Design review: a minibinder for a Bacillus cereus group DUF98 domain-containing protein

Target, the DUF98 domain-containing protein: MHIKEYELSSYGRLVTYTKSSMTELLEIYHNTIIKVNLIRQNTDLPILKVFNTKLPDYFLVREATLESEETGEIFLYAISIVFIEKFQKEVMEDLIKGVEPIGKILDKYKLDTSRKIENVNIYQEEGMAKHLQIGCEDKILGKTYTINSEKEPLFLISEFFPLKKLIE

Starting binder: MSKFKEALEEFKGKLSPEAYAAVLEVLYFYLGRVFNGKDDISEEEYEEMLKEIKEAYKEYRKEKEE

The two are predicted to dock like this:
């Protein structure tokens, strides 16, 4: 399914195409504090055992929703892949805790990063719908981007939004 | 079963289905960027890994179509 088939609202265009912190955007737009609701986090996924390479031993996979702390409204479901070994120890520890939005951690440590949007797609997935608390046939906009430092990806993030909230 | 396919099965067992599918997509599109040609794997091993990822994603999609 292709995004050009839908008329995005102003909010829809902001969340879809922004290259800025999604957490910050959501806090400003909705005038609320964003709470991370951690669904699952795995840190022992073995990349190197199968690649026999000089790459990091593992990566972290986080599944979470970003919600209004005030109302409980779920704005997005996120799947984040973090190349955890590329970070200094204090940054790594905060990422592993899983209680702060990634964007807040980057700001806290003043990391000089850039975001690159890799793709935007439309999904209809029962599991995602459950996490978003929407109907199983409801459509979902998925945005995938990297967060990079010095030409190396540090994060690969997919954010999924109820499409109904993004169209006019 | 190859070592890489065994790792994919381990990912499948540790992740939700949608997270597993997202990992497969990410691995497929960004494997070359992450592994920048300086890895000790051959081009043939790299291409086989991409093929196995694509096959795993097809299996995921077939299960969803039922």
């Amino acid at each position: 399914m292709h995004i050009k088939e839908y008329e995005l609202s102003s909010y829809g265009r902001l969340v879809t195409y922004t290259k800025s912190s999604m957490t910050e955007l959501l806090e400003i737009y909705h005038n609320t504090i964003i709470k991370v609701n951690l669904i699952r986090q795995n840190t022992d996924l073995p990349i190197l055992k199968v690649f026999n390479t000089k790459l990091p031993d593992y990566f972290l996979v986080r599944e979470a929703t970003l919600e209004s702390e005030e109302t409980g409204e779920i704005f997005l479901y996120a799947i984040s892949i973090v190349f955890i070994e590329k970070f200094q120890k204090e940054v790594m520890e905060d990422l592993i805790k899983g209680v702060e939005p990634i964007g807040k951690i980057l700001d806290k440590y003043k990391l000089d990063t850039s975001r690159k949007i890799e793709n935007v797609n439309i999904y209809q997935e029962e599991g995602m719908a459950k996490h978003l608390q929407i109907g199983c046939e409801d459509k979902i906009l998925g945005k995938t981007y990297t967060i990079n430092s010095e030409k190396e990806p540090l994060f690969l993030i997919s954010e999924f939004f109820p499409l109904k909230k993004l169209i006019e | 079963m190859s070592k890489f396919k065994e790792a994919l099965e381990e990912f499948k067992g540790k992740l939700s289905p949608e997270a597993y599918a997202a990992v497969l997509e990410v691995l497929y599109f960004y494997l070359g960027r992450v592994f920048n040609g300086k890895d000790d794997i051959s081009e043939e091993e790299y291409e086989e890994m991409l093929k196995e990822i694509k096959e795993a994603y097809k299996e995921y999609r077939k299960e969803k179509e039922e």

All structures and binding changes described here are computed predictions, not measurements.

1. Consider L15W with D40Q, which tends to worsen predicted binding. In the starting design, our baseline, the binder's loop residue Leu15 rests against target Val61, while its Asp40 only grazes the target. The candidate cannot be placed with confidence, so its contacts are unknown. Tryptophan may be too bulky here, but the two mutations cannot be separated.

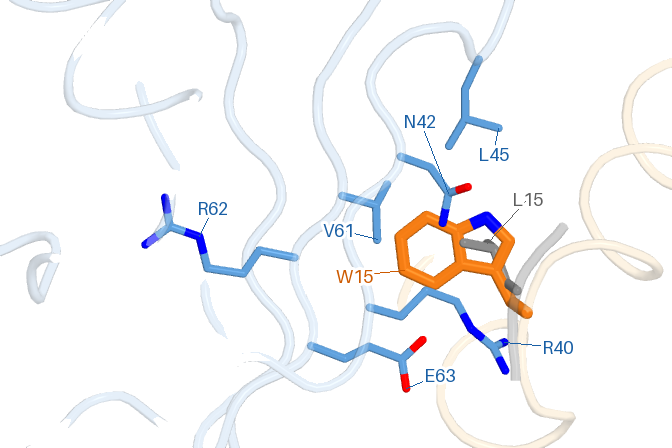
L15W, overlaid on the earlier pose near target Asn42, Leu45 and Val61, with the old side chain gray, the new one orange and target residues blue. Throughout, dashed lines are the polar contacts of just the one model drawn; the text goes by what most predictions agree on, which may be fewer bonds.

2. V26M with D39K likely makes the binder far tighter than the baseline. On the binder's second helix, Val26 touches target Ile81 and Leu156; Met26 keeps both and adds Ile79 and Ile157. Binder position 39 goes from grazing the target to having no steady contact. The probable source of the gain is therefore the longer, flexible methionine filling out a hydrophobic patch on the target's strands. This becomes the baseline.

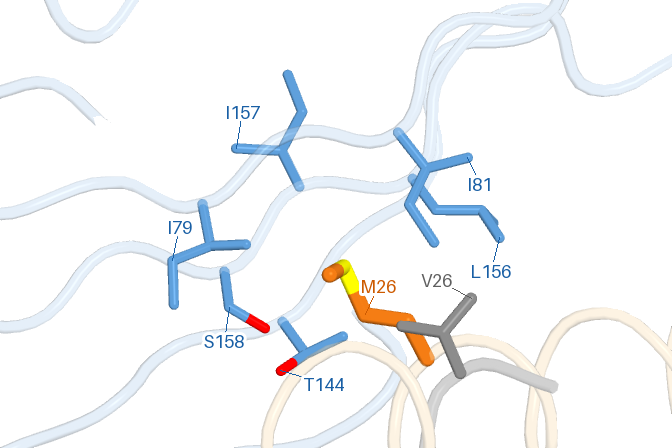
V26M among target Ile79, Ile81, Leu156 and Ile157.

3. Basically, F4L with A19G pushes predicted binding downward. In the first helix, binder position 4 trades target Leu48 for Ile47 and Val50. In the second, Ala19 sits against target Glu63 and Ile79, which Gly19 hardly reaches. Losing that methyl group, along with alanine's preference for helices, could explain the decline.

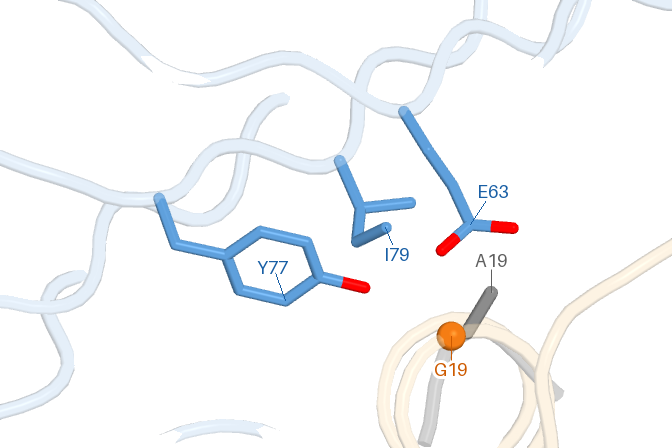
A19G beside target Glu63, Tyr77 and Ile79.

4. Computed for K3E, F11K and K14L: much weaker binding to the target, in a shifted pose. The binder's Phe11 lies against target Leu45, Pro46 and Phe59, whereas Lys11 ends up by Leu38 and Gln41. Binder Leu14 loses the lysine's links to target Asn42, Asp44 and Leu45, and Glu3 leaves Val50 for a salt bridge with Lys97. Putting a charge on a hydrophobic patch at position 11 may be what displaces the first helix.

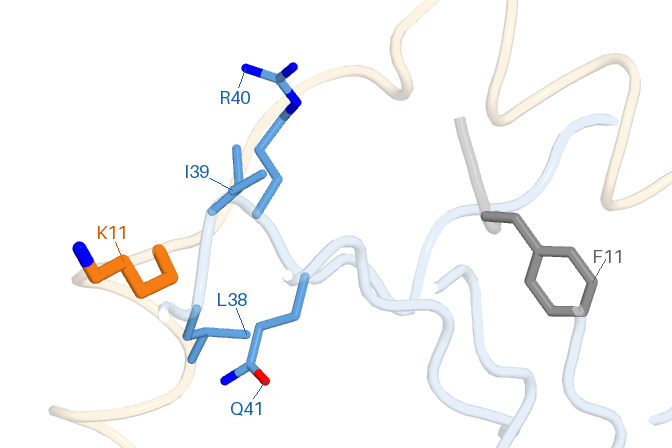
F11K, with the old binder overlaid on the new pose, near target Leu38 and Gln41.

5. Following F11L and M49F, predicted binding to the target is enhanced. Binder Leu11 keeps only target Leu45 from the phenylalanine's contacts, while Phe49, in the third helix, meets target Phe51, which methionine only brushed. Binder Phe4 and Ala7 also gain contact with target Val50 and Ile47, respectively. A smaller residue at 11 may let the first helix settle, or the aromatic pairing may help. Both mutations join the baseline.

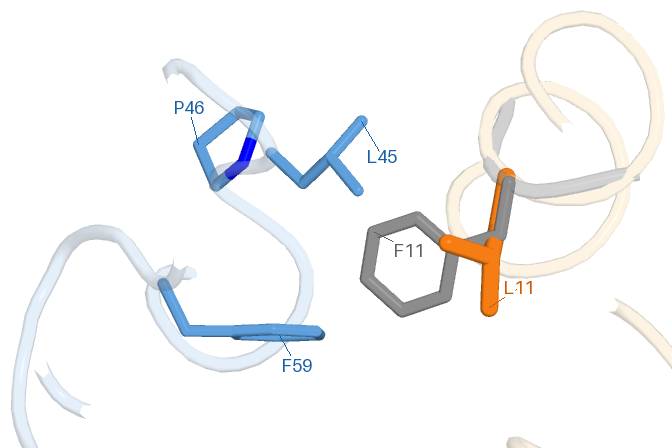
F11L next to target Leu45, Pro46 and Phe59.

6. Assessed F29W with Y30K; the binder is predicted to underperform the baseline. Its Tyr30, in the second helix, spans target Leu48, Leu55, Phe83, Pro153 and Leu156. Lys30 keeps only Leu156 and forms a salt bridge with target Glu118. Binder Trp29 loses the phenylalanine's hold on target Glu118, Asn119 and Thr144. The new charge pair apparently cannot replace so much packing.

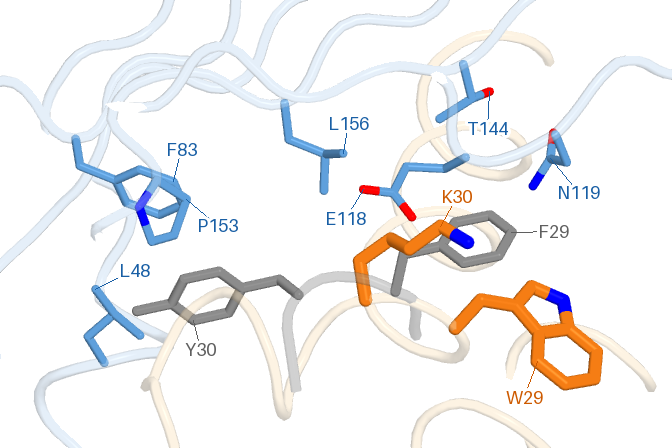
Y30K and F29W with target Leu48, Phe83, Glu118, Thr144 and Leu156.

7. Consider L27F, I41L and F49Q, which together tend to leave predicted binding alone. Binder Phe27 reaches target Phe51, Phe59 and Ile81, where leucine made little contact. However, binder Leu41 largely lets go of target Phe51, Thr53 and Leu55, and Gln49 exchanges contact with Phe51 for a hydrogen bond to the Val50 backbone. Gains and losses may cancel, and the baseline stays.

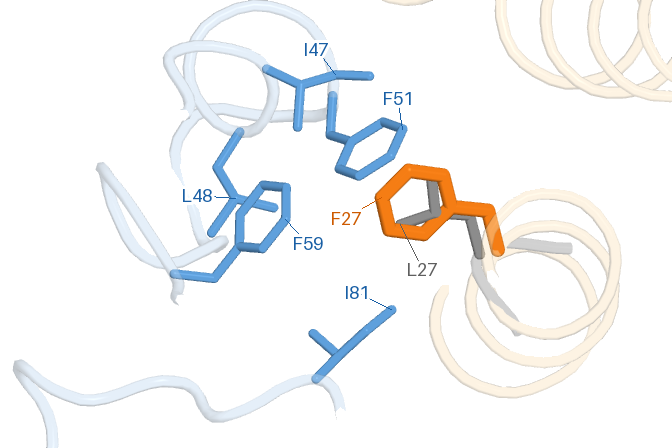
L27F near target Phe51, Phe59 and Ile81.

8. K3E with E25D likely makes the binder looser than the baseline. Its Lys3 lies against target Val50 and hydrogen-bonds to that backbone, while Glu3 scarcely touches it. Binder Asp25, a carbon shorter than glutamate, loses the hydrogen bond to target Tyr123. Candidate 7 gives up the same Lys3 contacts at no net cost, which casts some suspicion on the aspartate.

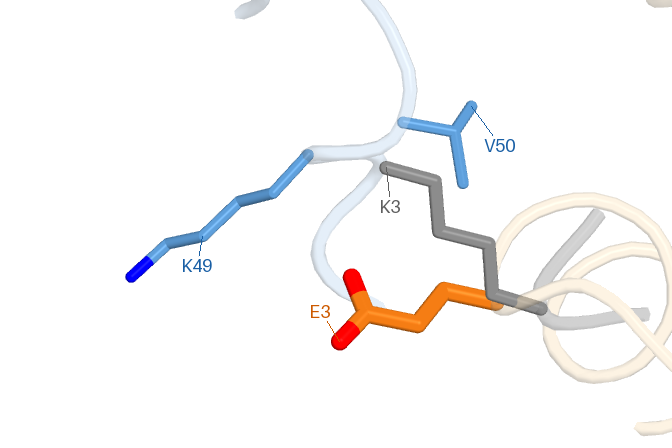
K3E beside target Lys49 and Val50.

9. Basically, E18K with Y30F pushes predicted binding sharply downward. Near the start of the second helix, binder Glu18 hydrogen-bonds to target His131 and lies against Tyr77, Gly127 and Met128. Lys18 keeps only Met128, turning toward Ile79 and Phe160. Binder Phe30 retains just Leu156 of the tyrosine's target partners. The hydroxyl may help position the ring, although the charge reversal could account for much of the loss.

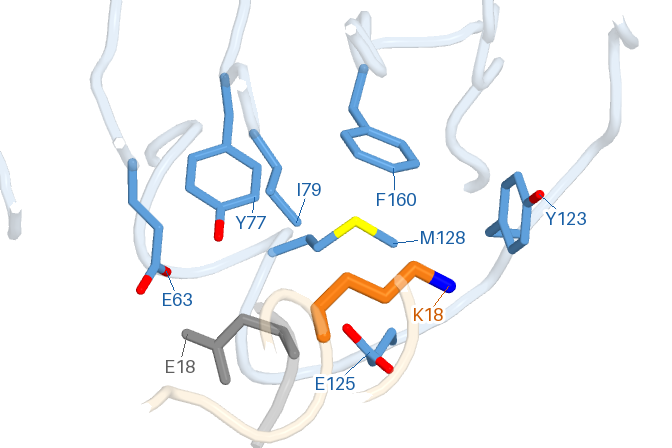
E18K among target Glu63, Tyr77, Ile79, Met128 and Phe160.

10. Computed for L8F, L15K and R33F: much weaker binding to the target, with no reliable pose. In the baseline, binder Leu8 brushes target Ile47, Leu15 covers Val61, and Arg33 forms a salt bridge with Glu118 and hydrogen bonds with Thr146 and Asn148. The candidate puts charge at a hydrophobic contact and a nonpolar ring at a polar one; either mismatch could be costly.

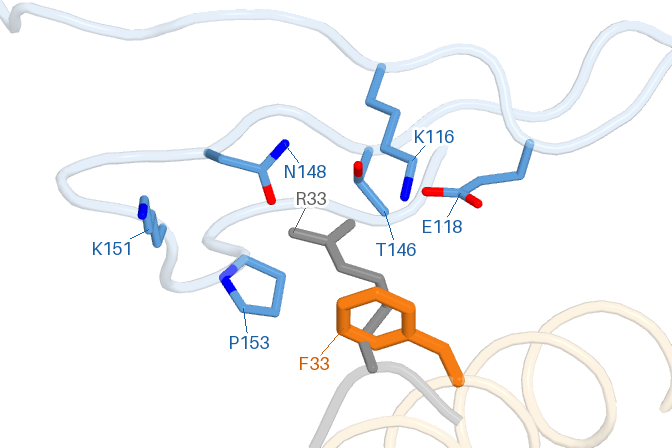
R33F near target Lys116, Glu118, Thr146 and Asn148.

11. Following K14R and E18R, predicted binding to the target is reduced. Binder Arg14 stays on target Leu45 but hydrogen-bonds to the Thr43 backbone in place of Asn42. Binder Arg18 gains a salt bridge with target Glu125 and loses the His131 hydrogen bond. Although Glu18 sits near the like charge of target Glu63, both candidates that make it positive fare worse, suggesting that the His131 bond matters more.

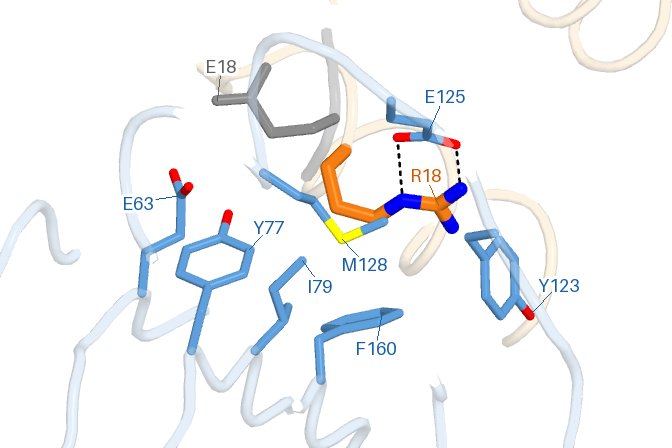
E18R with target Glu63, Tyr77, Glu125 and Met128.

12. Assessed F4N with L31G; the binder is predicted to perform like the baseline, which is kept. Its Phe4 rests on target Val50 and Phe51, and its Leu31 on Phe51, while both replacements make only glancing contact. These interactions may be dispensable, or binder Tyr30 may compensate through new contacts with target Glu118 and Thr144.

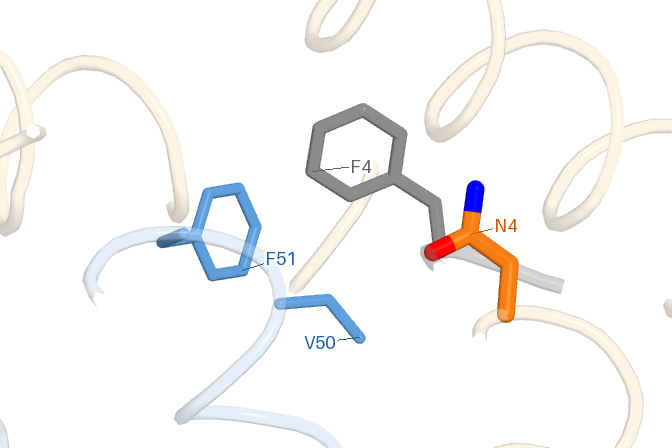
F4N beside target Val50 and Phe51.

13. Consider F4M with Y30M, which tends to worsen predicted binding. Binder Met4 preserves the contacts with target Val50 and Phe51 and adds Ile47. Met30 touches target Glu118 and Leu156 but abandons Leu48, Leu55, Phe83 and Pro153. Since position 4 tolerates a larger change in candidate 12, losing the tyrosine is the likelier cause.

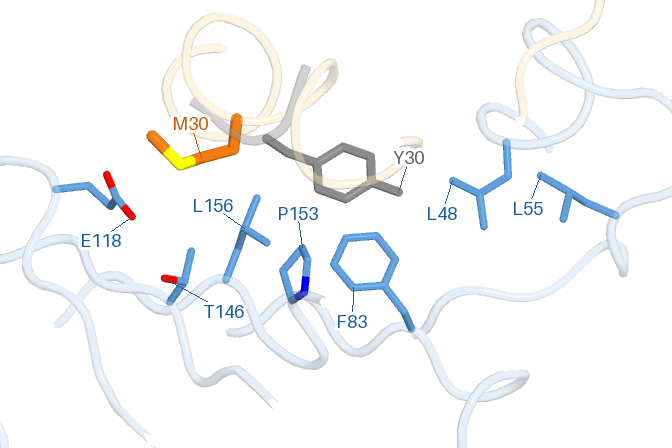
Y30M among target Leu48, Leu55, Phe83, Glu118, Pro153 and Leu156.

14. A19L, L27F and K64H likely make the binder far looser than the baseline, and no dependable pose emerges. L27F is tolerated in candidate 7, which points to the other two. Binder Ala19 sits close against target Glu63 and Ile79, perhaps leaving no room for leucine. Histidine is also a poor substitute for Lys64, in the binder's third helix, which forms a salt bridge with target Glu125 and a hydrogen bond to the Gln124 backbone.

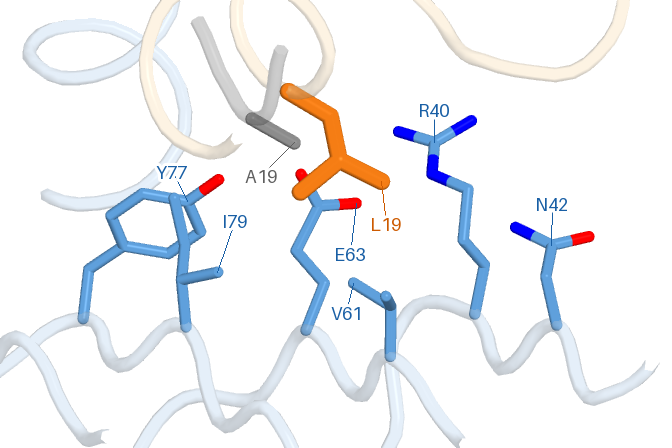
A19L near target Val61, Glu63, Tyr77 and Ile79.

15. Basically, K3Y, F4N and F29S push predicted binding downward. Binder Tyr3 and Asn4 leave target Val50 and Phe51, hydrogen-bonding to the backbones of Ile47 and Lys49, respectively. Binder Ser29 gives up most of the phenylalanine's contact around target Glu118, Asn119 and Thr144. With F4N tolerated earlier, the small serine or the rearrangement around Tyr3 seems more likely to be responsible.

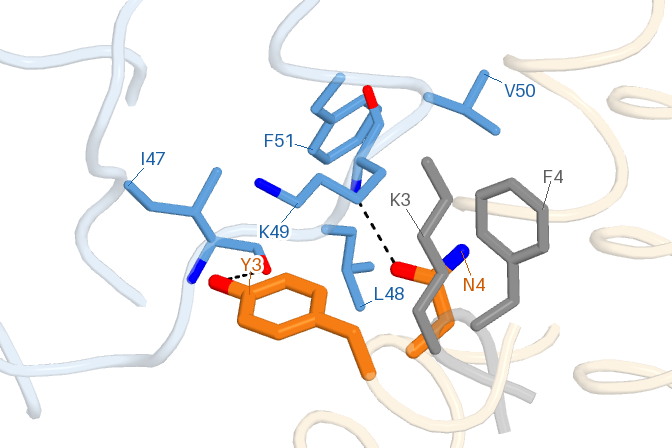
F4N and K3Y along target Ile47, Lys49, Val50 and Phe51.

16. Computed for L11I with L15F: weaker binding to the target. Binder Ile11 still touches target Leu45, and Phe15 adds Asn42 and Leu45 to Val61, so the local contacts do not explain the decline. Elsewhere, binder Phe4 and Phe29 lose target Phe51 and Thr144, respectively, hinting that the changed shapes disturb how the binder sits.

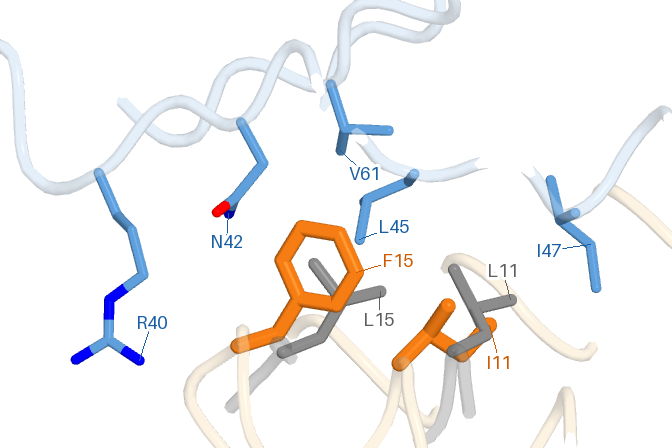
L15F and L11I with target Asn42, Leu45 and Val61.

17. Following S16W and L27M, predicted binding to the target is greatly reduced. In the loop before the second helix, binder Ser16 hydrogen-bonds to target Glu63; Trp16 loses this bond and leans on Arg40. Nearby, binder Glu18 and Ala22 lose target Tyr77 and Phe160, respectively. Position 27 makes little contact either way, so replacing the small polar serine is the more plausible cause.

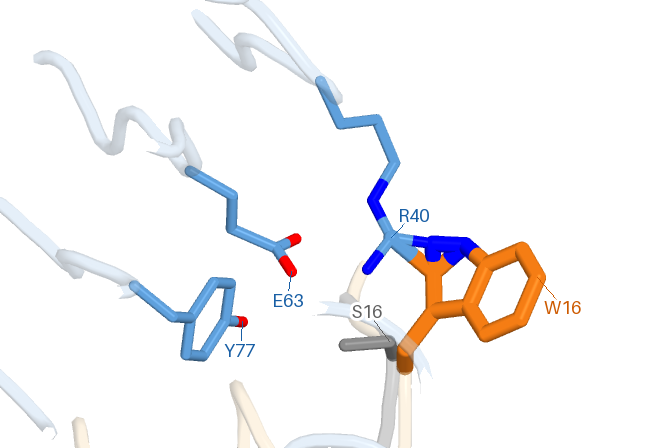
S16W near target Arg40, Glu63 and Tyr77.

18. Assessed F29I, R33Q and E45Q; the binder is predicted to outperform the baseline. Its Ile29 keeps target Glu118 and trades Asn119 and Thr144 for hydrophobic Leu156. Binder Gln33 hydrogen-bonds to Glu118, giving up the arginine's salt bridge and other hydrogen bonds but removing a positive charge near target Lys116. Binder Gln45 eases away from target Phe51. Better hydrophobic fit or less repulsion may explain the gain, and all three mutations enter the baseline.

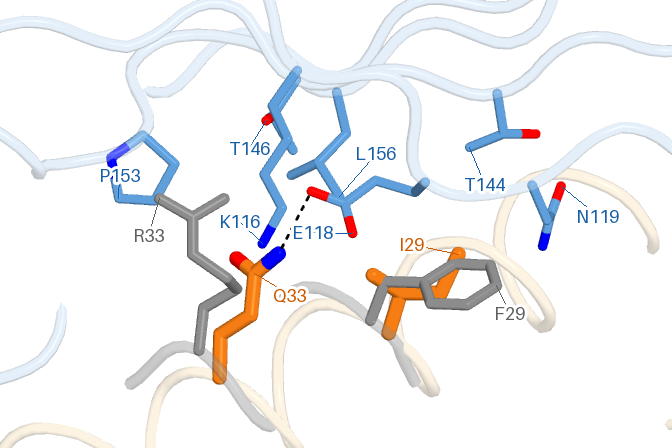
R33Q and F29I with target Lys116, Glu118, Thr144 and Leu156.

19. Consider E25Q with E66Q, which tends to leave predicted binding alone. Binder Gln25 keeps the glutamate's hydrogen bond to target Tyr123, and the terminal position 66 has no steady contact before or after. Taken with candidate 8, this suggests that reach matters more than charge at position 25. The baseline is unchanged.

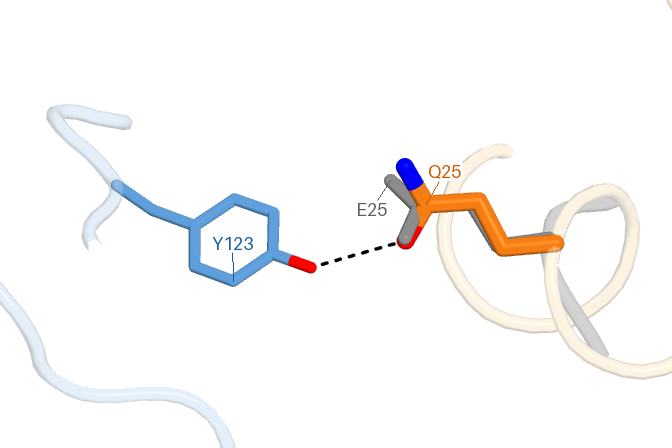
E25Q beside target Tyr123.

Candidate 18 is the best design overall, carrying V26M, D39K, F11L, M49F, F29I, R33Q and E45Q. Its interface is modelled with confidence, and it is predicted to bind far better than the starting design.

Final binder: MSKFKEALEELKGKLSPEAYAAVLEMLYIYLGQVFNGKKDISEEQYEEFLKEIKEAYKEYRKEKEE

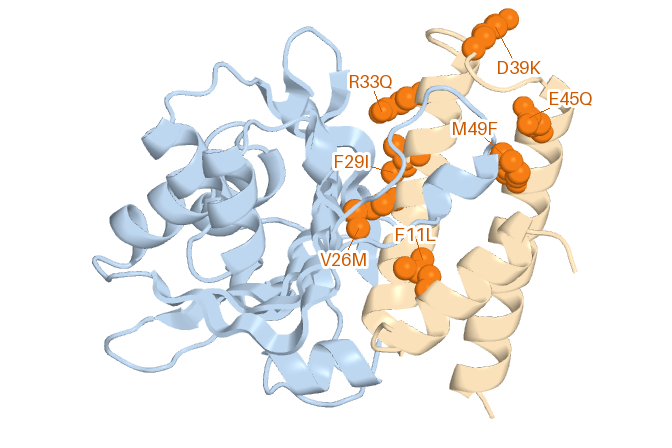
The final complex, with the target pale blue, the binder pale orange and side chains that differ from the start as orange spheres.

The predictions favor a binder whose second helix covers the target's hydrophobic strands, though every position is judged from mutations made in combination. At the center, they favor Met26 against target Ile79, Ile81, Leu156 and Ile157, and Tyr30 against Leu48, Phe83, Pro153 and Leu156, with compact, hydrophobic Ile29 alongside. Binder Ala19 appears to be the appropriate size for target Ile79, while Leu11 and Leu15 suit target Leu45 and Val61.

Around this core, the predictions favor polar partners: binder Ser16 for target Glu63, Glu18 for His131, glutamate or glutamine at 25 for Tyr123, and Gln33 for Glu118. Binder Tyr60, Arg61 and Lys64 gather around target Glu125. Binder positions 4, 27, 31 and 49, near the target's Ile47 to Phe59 stretch, appear more forgiving. The changes to avoid are replacing Tyr30, placing positive charge at 11, 15 or 18, adding bulk at 15, 16 or 19, and shrinking 19, 25 or 29 until they no longer reach the target.